Scientist: The target is a DUF2087 domain-containing protein from Halobacteria, possibly a single domain of it: MTHALTYDRDPAAVFADCRDRGRLPRNDALELIVLERLLDDADVTVGETYQKAALNDRLDDAFDDATVRRELVNLGYLQYDNTTNEYTVVKTRLSEAEIRDTTRLADHARDLGVLD

The starting binder is a nanobody, numbered sequentially along its chain: QVQLVESGGGLVQAGGSLRLSCAASGRTSGINLMGWFRQAQGKEREFVATIIVEIGKTYYTNSVKGRFTISRDDATNTVYLQMNSLKPEDTAIYYCAAREPFRGPSYNDPDDYNYWGQGTQVTVSS

Predicted complex (target, then binder):
Amino acid sequence: MTHALTYDRDPAAVFADCRDRGRLPRNDALELIVLERLLDDADVTVGETYQKAALNDRLDDAFDDATVRRELVNLGYLQYDNTTNEYTVVKTRLSEAEIRDTTRLADHARDLGVLD
Amino acid sequence: QVQLVESGGGLVQAGGSLRLSCAASGRTSGINLMGWFRQAQGKEREFVATIIVEIGKTYYTNSVKGRFTISRDDATNTVYLQMNSLKPEDTAIYYCAAREPFRGPSYNDPDDYNYWGQGTQVTVSS
């Protein structure tokens, strides 16, 4: 069975703290929690394609838009199309299996509470 | 680690059809794109088609649009390339490729794909 991402700290408190500082967490595990909240708040639709400006308008302006877009693409939440400069929403959640199987993320699986 | 196994290449007359297959095995949950590149003799490897695993959205190079169709069977982690209306210019070694998210942002740059099959020869005769 697959569970939602968990962490020792309250996700809402983590997000509020990062938003007050205007910076994504340095901890990769906490970064996933914050990015997924940013996607929830952006009210995007999986499978939809957005122009860069439209996506920026949906992202919380407490954070740097270019940094957030880059991280969302790098982690697989978005796919960038360099021929049209558009972003397609691929997912708003990473699963336990995806975290475990992604080379860079595997080191963080225990921190995210996805491995027992 | 992911293994890709291709099949379906061969010799076909111009105007004919072939269907390539690529089966993925191993730690496949980290793969976000699967697709095809090709390399003609004396040329660089070029993008043909790819599919976003999670949502099924497809991308094609312009020269194959309307003739080639990429598809995926979720149950078997297998990607197919249906090649119709084949031309001599389609002659190449066709490679299956897969990408992890952190490898790079592009769907059409071979350097952003981190797993590759052995290649299968497609030869289209006049």
């Amino acid at each position: 069975m697959t569970h939602a991402l968990t962490y020792d700290r309250d996700p809402a408190a983590v997000f509020a703290d990062c938003r007050d500082r205007g910076r994504l967490p340095r901890n990769d595990a906490l970064e996933l929690i914050v990015l997924e909240r940013l996607l929830d708040d952006a009210d995007v639709t999986v499978g939809e394609t957005y122009q860069k400006a439209a996506l920026n308008d949906r992202l919380d302006d407490a954070f740097d838009d270019a940094t957030v877009r880059r991280e969302l693409v790098n982690l697989g939440y978005l796919q960038y199309d360099n021929t049209t400069n558009e972003y397609t929403v691929v997912k708003t959640r990473l699963s336990e299996a995806e975290i475990r199987d992604t080379t860079r993320l595997a080191d963080h699986a225990r921190d995210l509470g996805v491995l027992d | 680690q992911v293994q890709l196994v291709e099949s379906g290449g061969g010799l076909v007359q111009a105007g004919g059809s072939l269907r390539l297959s690529c089966a993925a095995s191993g730690r496949t949950s980290g793969i976000n794109l699967m697709g095809w590149f090709r390399q003609a003799q004396g040329k660089e490897r070029e993008f043909v088609a790819t599919i976003i695993v999670e949502i099924g959205k497809t991308y094609y190079t312009n020269s194959v649009k309307g003739r080639f169709t990429i598809s995926r069977d979720d149950a078997t982690n297998t990607v197919y390339l249906q090649m119709n209306s084949l031309k001599p210019e389609d002659t190449a070694i066709y490679y299956c490729a897969a990408r992890e998210p952190f490898r790079g942002p592009s769907y059409n740059d071979p350097d952003d794909y981190n797993y590759w099959g052995q290649g299968t020869q497609v030869t289209v005769s006049s």

Where do they meet?

Colleague: CDR1 lies against the target's helical D101, CDR2 covers target T88, V90 and K91, and CDR3 stretches from target L75 and R104 to the strand bearing Q79 and D81. Every structure and outcome here comes from prediction, not from a laboratory measurement.

Scientist: Take I52->L + I55->F + K57->Y in CDR2. Both isoleucines rest on target V90, I52 also meets target Q79, and K57 hydrogen-bonds to target T49 and T88.

Colleague: The predicted effect is strongly negative, and no reliable pose emerges. Aromatic rings may crowd this patch, and tyrosine may not reproduce lysine's hydrogen bonds, but the mutations can't be judged separately.

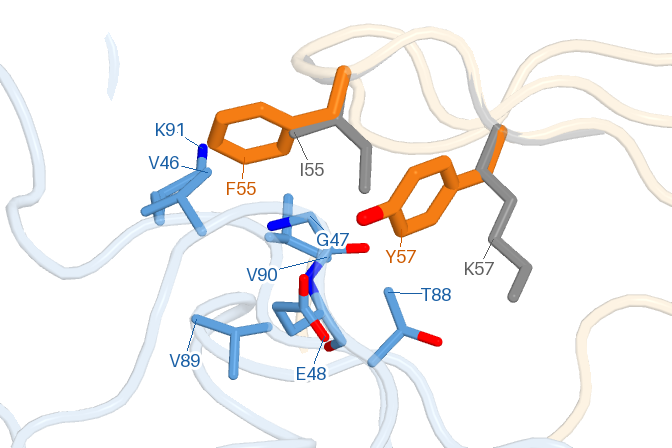
I55->F and K57->Y overlaid on the starting pose near target T88 and V90, with old side chains gray, new ones orange and target residues blue. In every panel, a dashed line is a polar contact in that particular model; a bond that most other predictions lack is treated as absent in the text.

Scientist: What about F102->M + Y107->F in CDR3? F102 sits among target L75, T102, R104 and L105, with a backbone hydrogen bond to target N74. Y107 contacts and hydrogen-bonds to target D81.

Colleague: The pair is predicted to be neutral, so we keep the starting design as the template, our running best. Methionine still reaches target L75 and R104, and phenylalanine still lies against target D81. Hydrophobic bulk seems sufficient, even without the tyrosine hydroxyl.

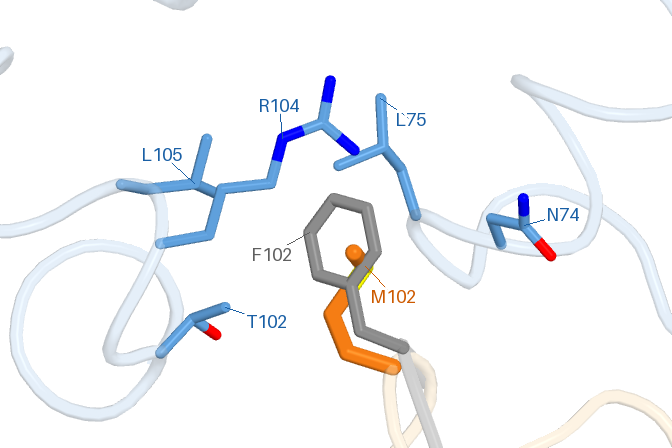
F102->M among target N74, L75, T102, R104 and L105.

Scientist: And N32->D in CDR1, where the asparagine only grazes target G76?

Colleague: It ranks far lower, with no dependable placement. The shape hardly changes, so charge is the likely cause: a carboxylate is costly to shield from water without a positive partner.

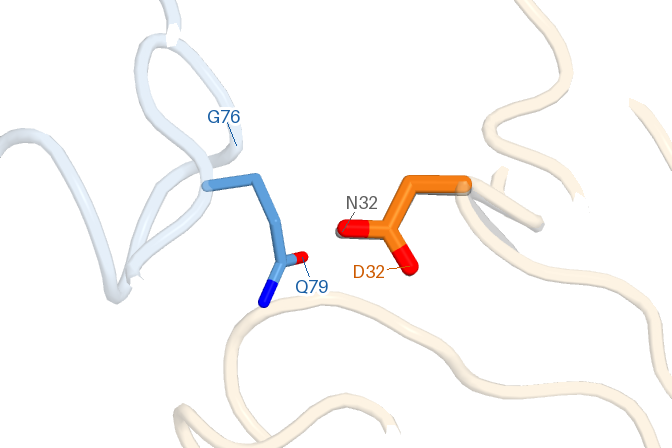
N32->D overlaid on the template's pose beside target G76 and Q79.

Scientist: How does L33->N + S106->L fare? Both old residues brush target Q79, and S106 also brushes target N82.

Colleague: It outperforms in silico and becomes the template. L106 packs against target Y80 and N82, while N33 still only skims target Q79. Binder T28 and N32 gain hydrogen bonds to target D101 and Q79, respectively, though P105 loses its own to target Q79. Leucine plausibly covers surface that serine cannot reach, but either mutation could be responsible.

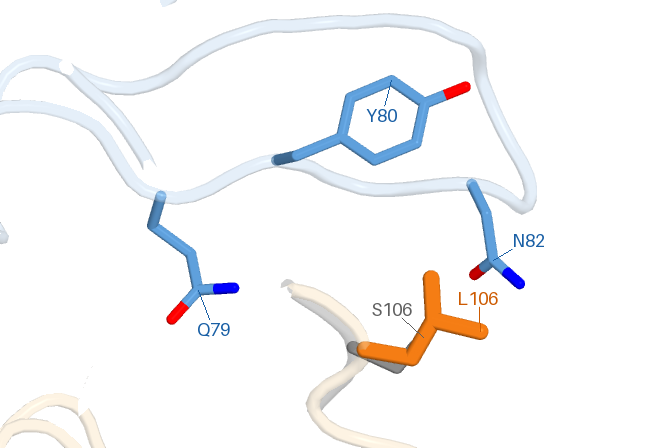
S106->L beside target Q79, Y80 and N82.

Scientist: Suppose we make I52->S, changing the residue that leans on target Q79 and V90.

Colleague: That is predicted to be severely damaging, and the complex has no trustworthy pose. Small, polar serine probably leaves a gap where isoleucine shields the target's valine from water.

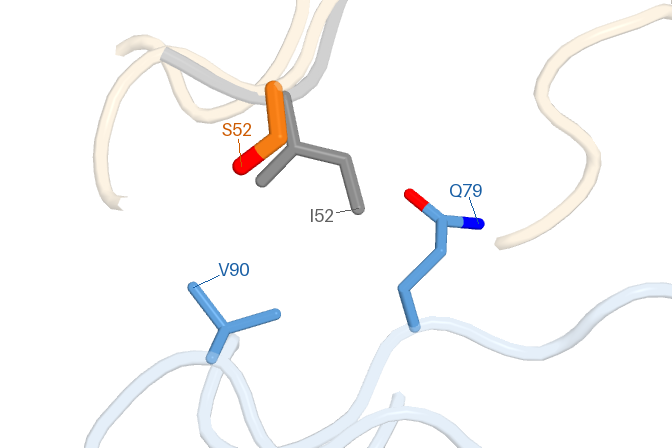
I52->S overlaid on the template's pose near target Q79 and V90.

Scientist: Now N32->L. In this template, N32 hydrogen-bonds to target Q79.

Colleague: The predicted effect is positive, and the mutation carries forward. Leucine gives up that bond and settles against target G76, while binder P101 now meets target T102 and F102 regains contact with target L75. Glycine has no side chain, which probably leaves room for a nonpolar neighbor. That also fits the aspartate result.

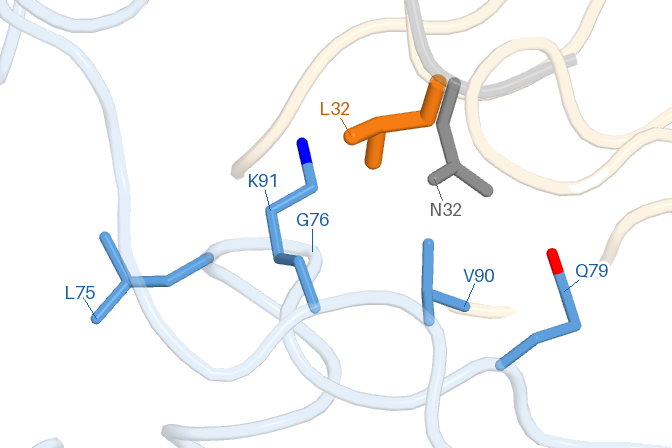
N32->L with target L75, G76, Q79, V90 and K91.

Scientist: Consider K57->D + Y59->T. K57 bonds to target T49 and T88, and Y59 lies across target Q79 and D81.

Colleague: It underperforms badly in silico, without a credible pose. Both replacements are shorter and may fall short of the target's strands, and aspartate also reverses the charge. Their shares of the loss are unknown.

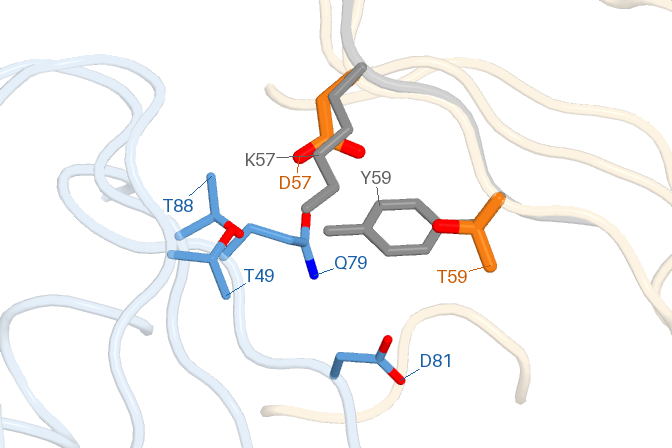
K57->D and Y59->T overlaid on the template's pose near target T49, Q79, D81 and T88.

Scientist: What happens with N33->I + Y59->H + L106->I? N33 now hydrogen-bonds to target Q79, Y59 covers target Q79 and D81, and L106 meets target Y80 and N82.

Colleague: Together they are predicted to be highly deleterious. I33 scarcely reaches target Q79, H59 makes no lasting contact, and I106 keeps target N82 but loses Y80. Binder R99 also loses its bond to target Q79. The grip on this strand seems to loosen in several places at once.

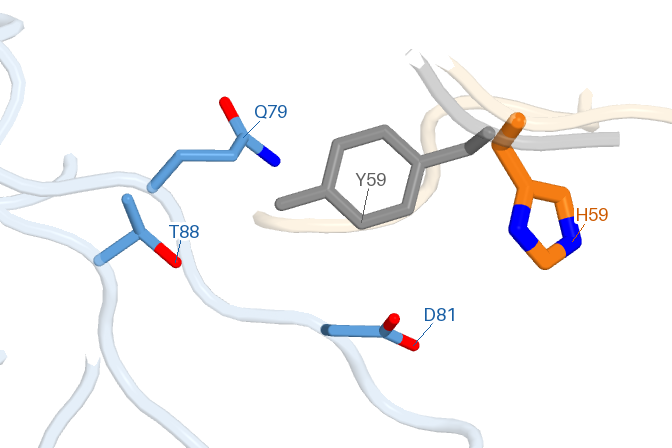
Y59->H near target Q79, D81 and T88.

Scientist: Take R99->Q + E100->P + F102->Y. R99 bonds to target Q79, E100 grazes target D101, and F102 nestles by target L75 and R104, its backbone bonded to target N74.

Colleague: This trial ranks lower. Q99 and P100 have no stable target contacts, and Y102 retains only the backbone bond. The added hydroxyl may suit that nook poorly, or proline may bend the loop away.

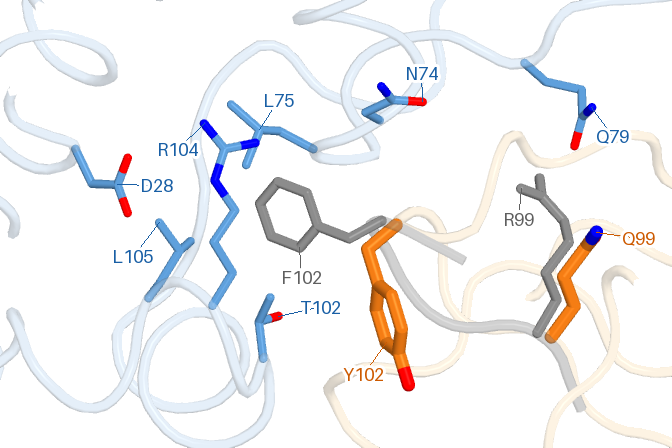
F102->Y and R99->Q with target N74, L75, Q79 and R104.

Scientist: And L106->F + Y107->R? L106 touches target Y80 and N82, while Y107 rests on target Q79 and D81 and bonds to the latter.

Colleague: The predicted effect is sharply negative. The pose shifts, with F106 lying on target Q79 and forming a backbone hydrogen bond with target Y80. R107 finds no consistent partner, although pairing with target D81 might seem natural. Losing the ring at 107 or enlarging 106 could each unseat the loop.

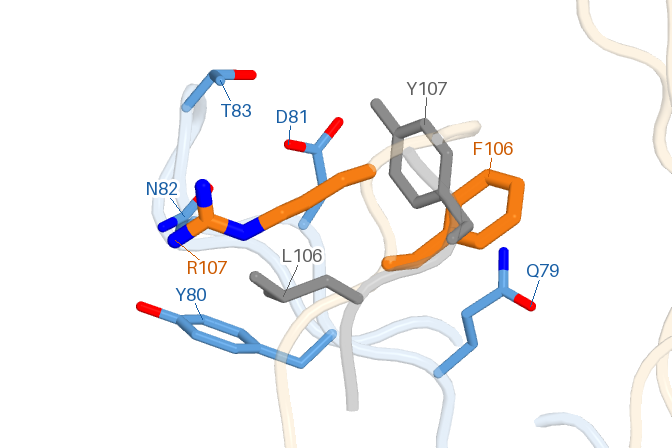
L106->F and Y107->R along target Q79 to T83.

Scientist: How about S29->D + F102->G? S29 touches target A97 and bonds to target D101 through both side chain and backbone. F102 again occupies its nook by target L75.

Colleague: They are predicted to be deleterious. D29 keeps its packing and backbone bond, but trades the side-chain bond for a negative charge beside target D101. G102 holds only the backbone bond to target N74. Repulsion and lost packing may both contribute.

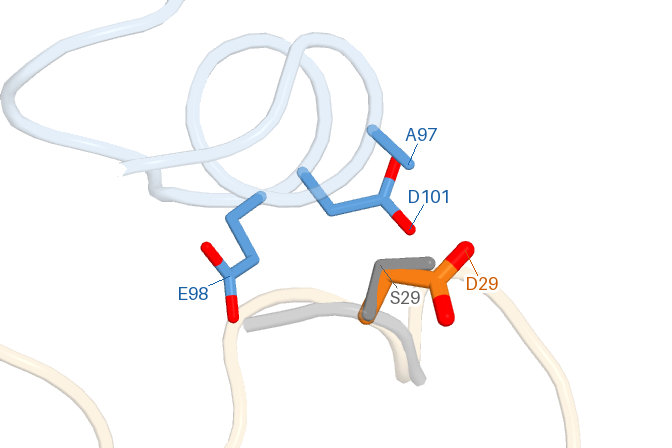
S29->D beside target A97, E98 and D101.

Scientist: What does N33->K do, given the asparagine's hydrogen bond to target Q79?

Colleague: It ranks much lower. Lysine still bonds to target Q79, but binder R99 and Y107 lose their contacts with that residue, and binder K57 loses its bond to target T49. The long, charged chain probably disturbs its neighbors, so retaining its own bond isn't enough.

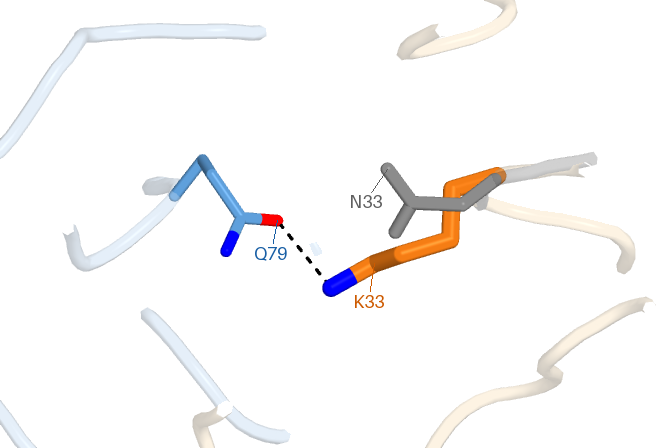
N33->K beside target Q79.

Scientist: Consider G30->S + E54->R + R99->K. G30 skims target E98, D101 and T102. E54 lies on target V90 and K91, near the like-charged target E98, and R99 bonds to target Q79.

Colleague: The combination is predicted to be beneficial and becomes the template. S30 packs against target D101 and T102. R54 keeps the packing and forms a salt bridge with target E98, though it is near positive target K91. K99 has no persistent contact. Turning repulsion into attraction is a plausible explanation, but this trial doesn't isolate it.

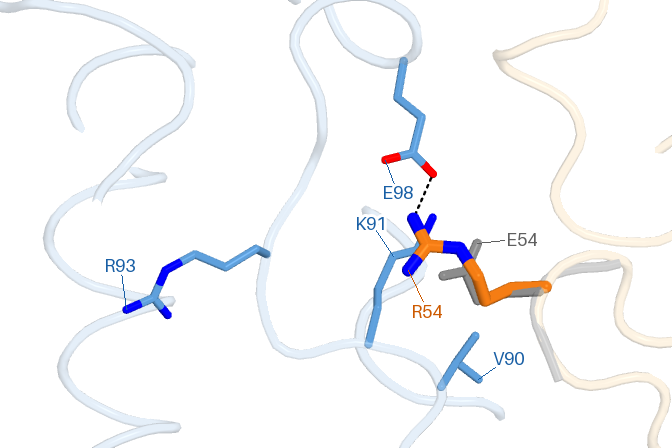
E54->R among target V90, K91, R93 and E98.

Scientist: Then S29->V + S30->H + Y107->K? Both serines sit against target D101, S29 hydrogen-bonding to it, and Y107 covers target Q79 and D81.

Colleague: That is predicted to be very damaging, leaving the pose unresolved. Valine lacks serine's hydroxyl, histidine may crowd the helix, and lysine removes the ring at 107, as arginine does. Any of these could matter.

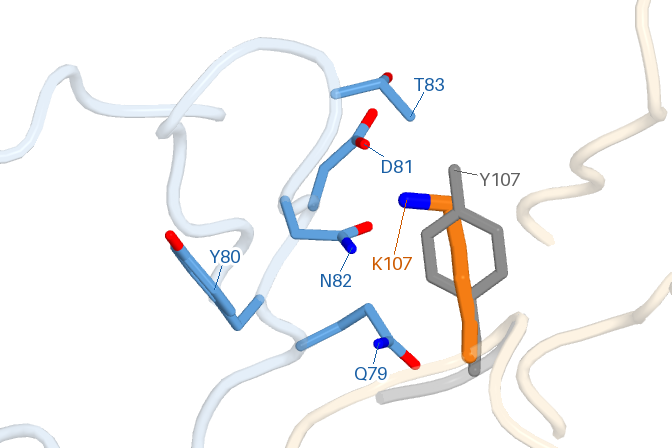
Y107->K overlaid on the template's pose along target Q79 to T83.

Scientist: What about L32->D + I52->L? L32 rests on target G76, and I52 on target Q79 and V90.

Colleague: It underperforms by a wide margin in silico, with no convincing pose. Aspartate at 32 is already unfavorable alone in an earlier template, so it may explain this. Leucine at 52 appears only alongside other mutations, leaving its own effect uncertain.

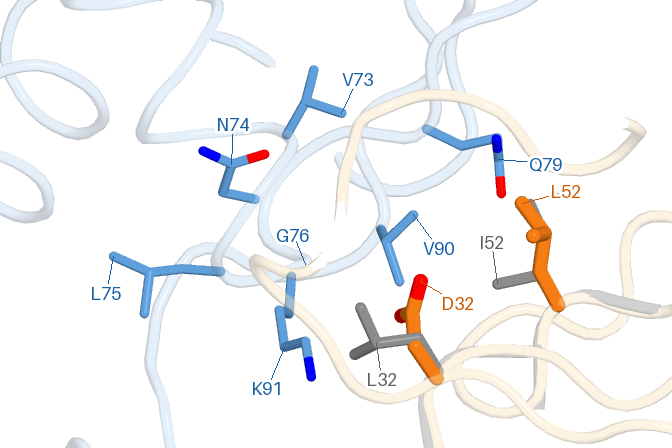
L32->D and I52->L overlaid on the template's pose near target G76, Q79 and V90.

Scientist: Which design comes out best overall?

Colleague: The one carrying G30->S + N32->L + L33->N + E54->R + R99->K + S106->L. It ranks far higher than the start, with a confidently predicted interface: QVQLVESGGGLVQAGGSLRLSCAASGRTSSILNMGWFRQAQGKEREFVATIIVRIGKTYYTNSVKGRFTISRDDATNTVYLQMNSLKPEDTAIYYCAAKEPFRGPLYNDPDDYNYWGQGTQVTVSS

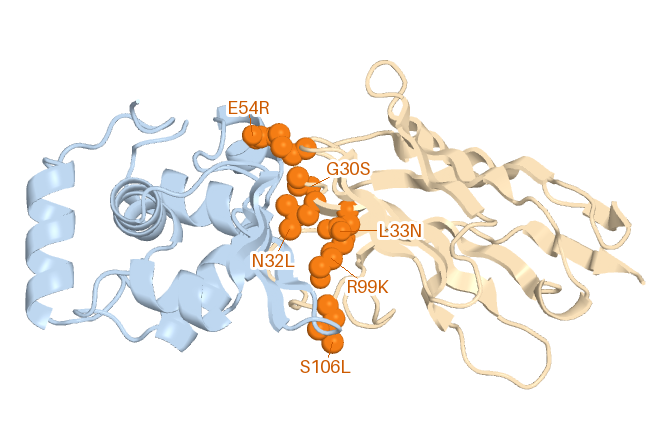
The whole final complex, with the target pale blue, the binder pale orange and side chains that differ from the start as orange spheres.

Scientist: So what does this target want from a binder?

Colleague: The predictions favor nonpolar cover for target G76 and V90, from binder L32, I52 and I55, and hydrophobic bulk at binder 102, either phenylalanine or methionine. Along target Q79 to N82, the best design offers a compact amide at 33, leucine at 106 and aromatic rings at 59 and 107. It also puts serines at 29 and 30 against target D101, R54 opposite target E98, and K57 within reach of target T49 and T88.

The clearest things to avoid are aspartate at 32, lysine at 33 and serine at 52. Less certainly, since these come in combinations, the predictions disfavor an acid at 29, a positive side chain at 107, and shortening 57, 59 or 102 so that they no longer reach the target.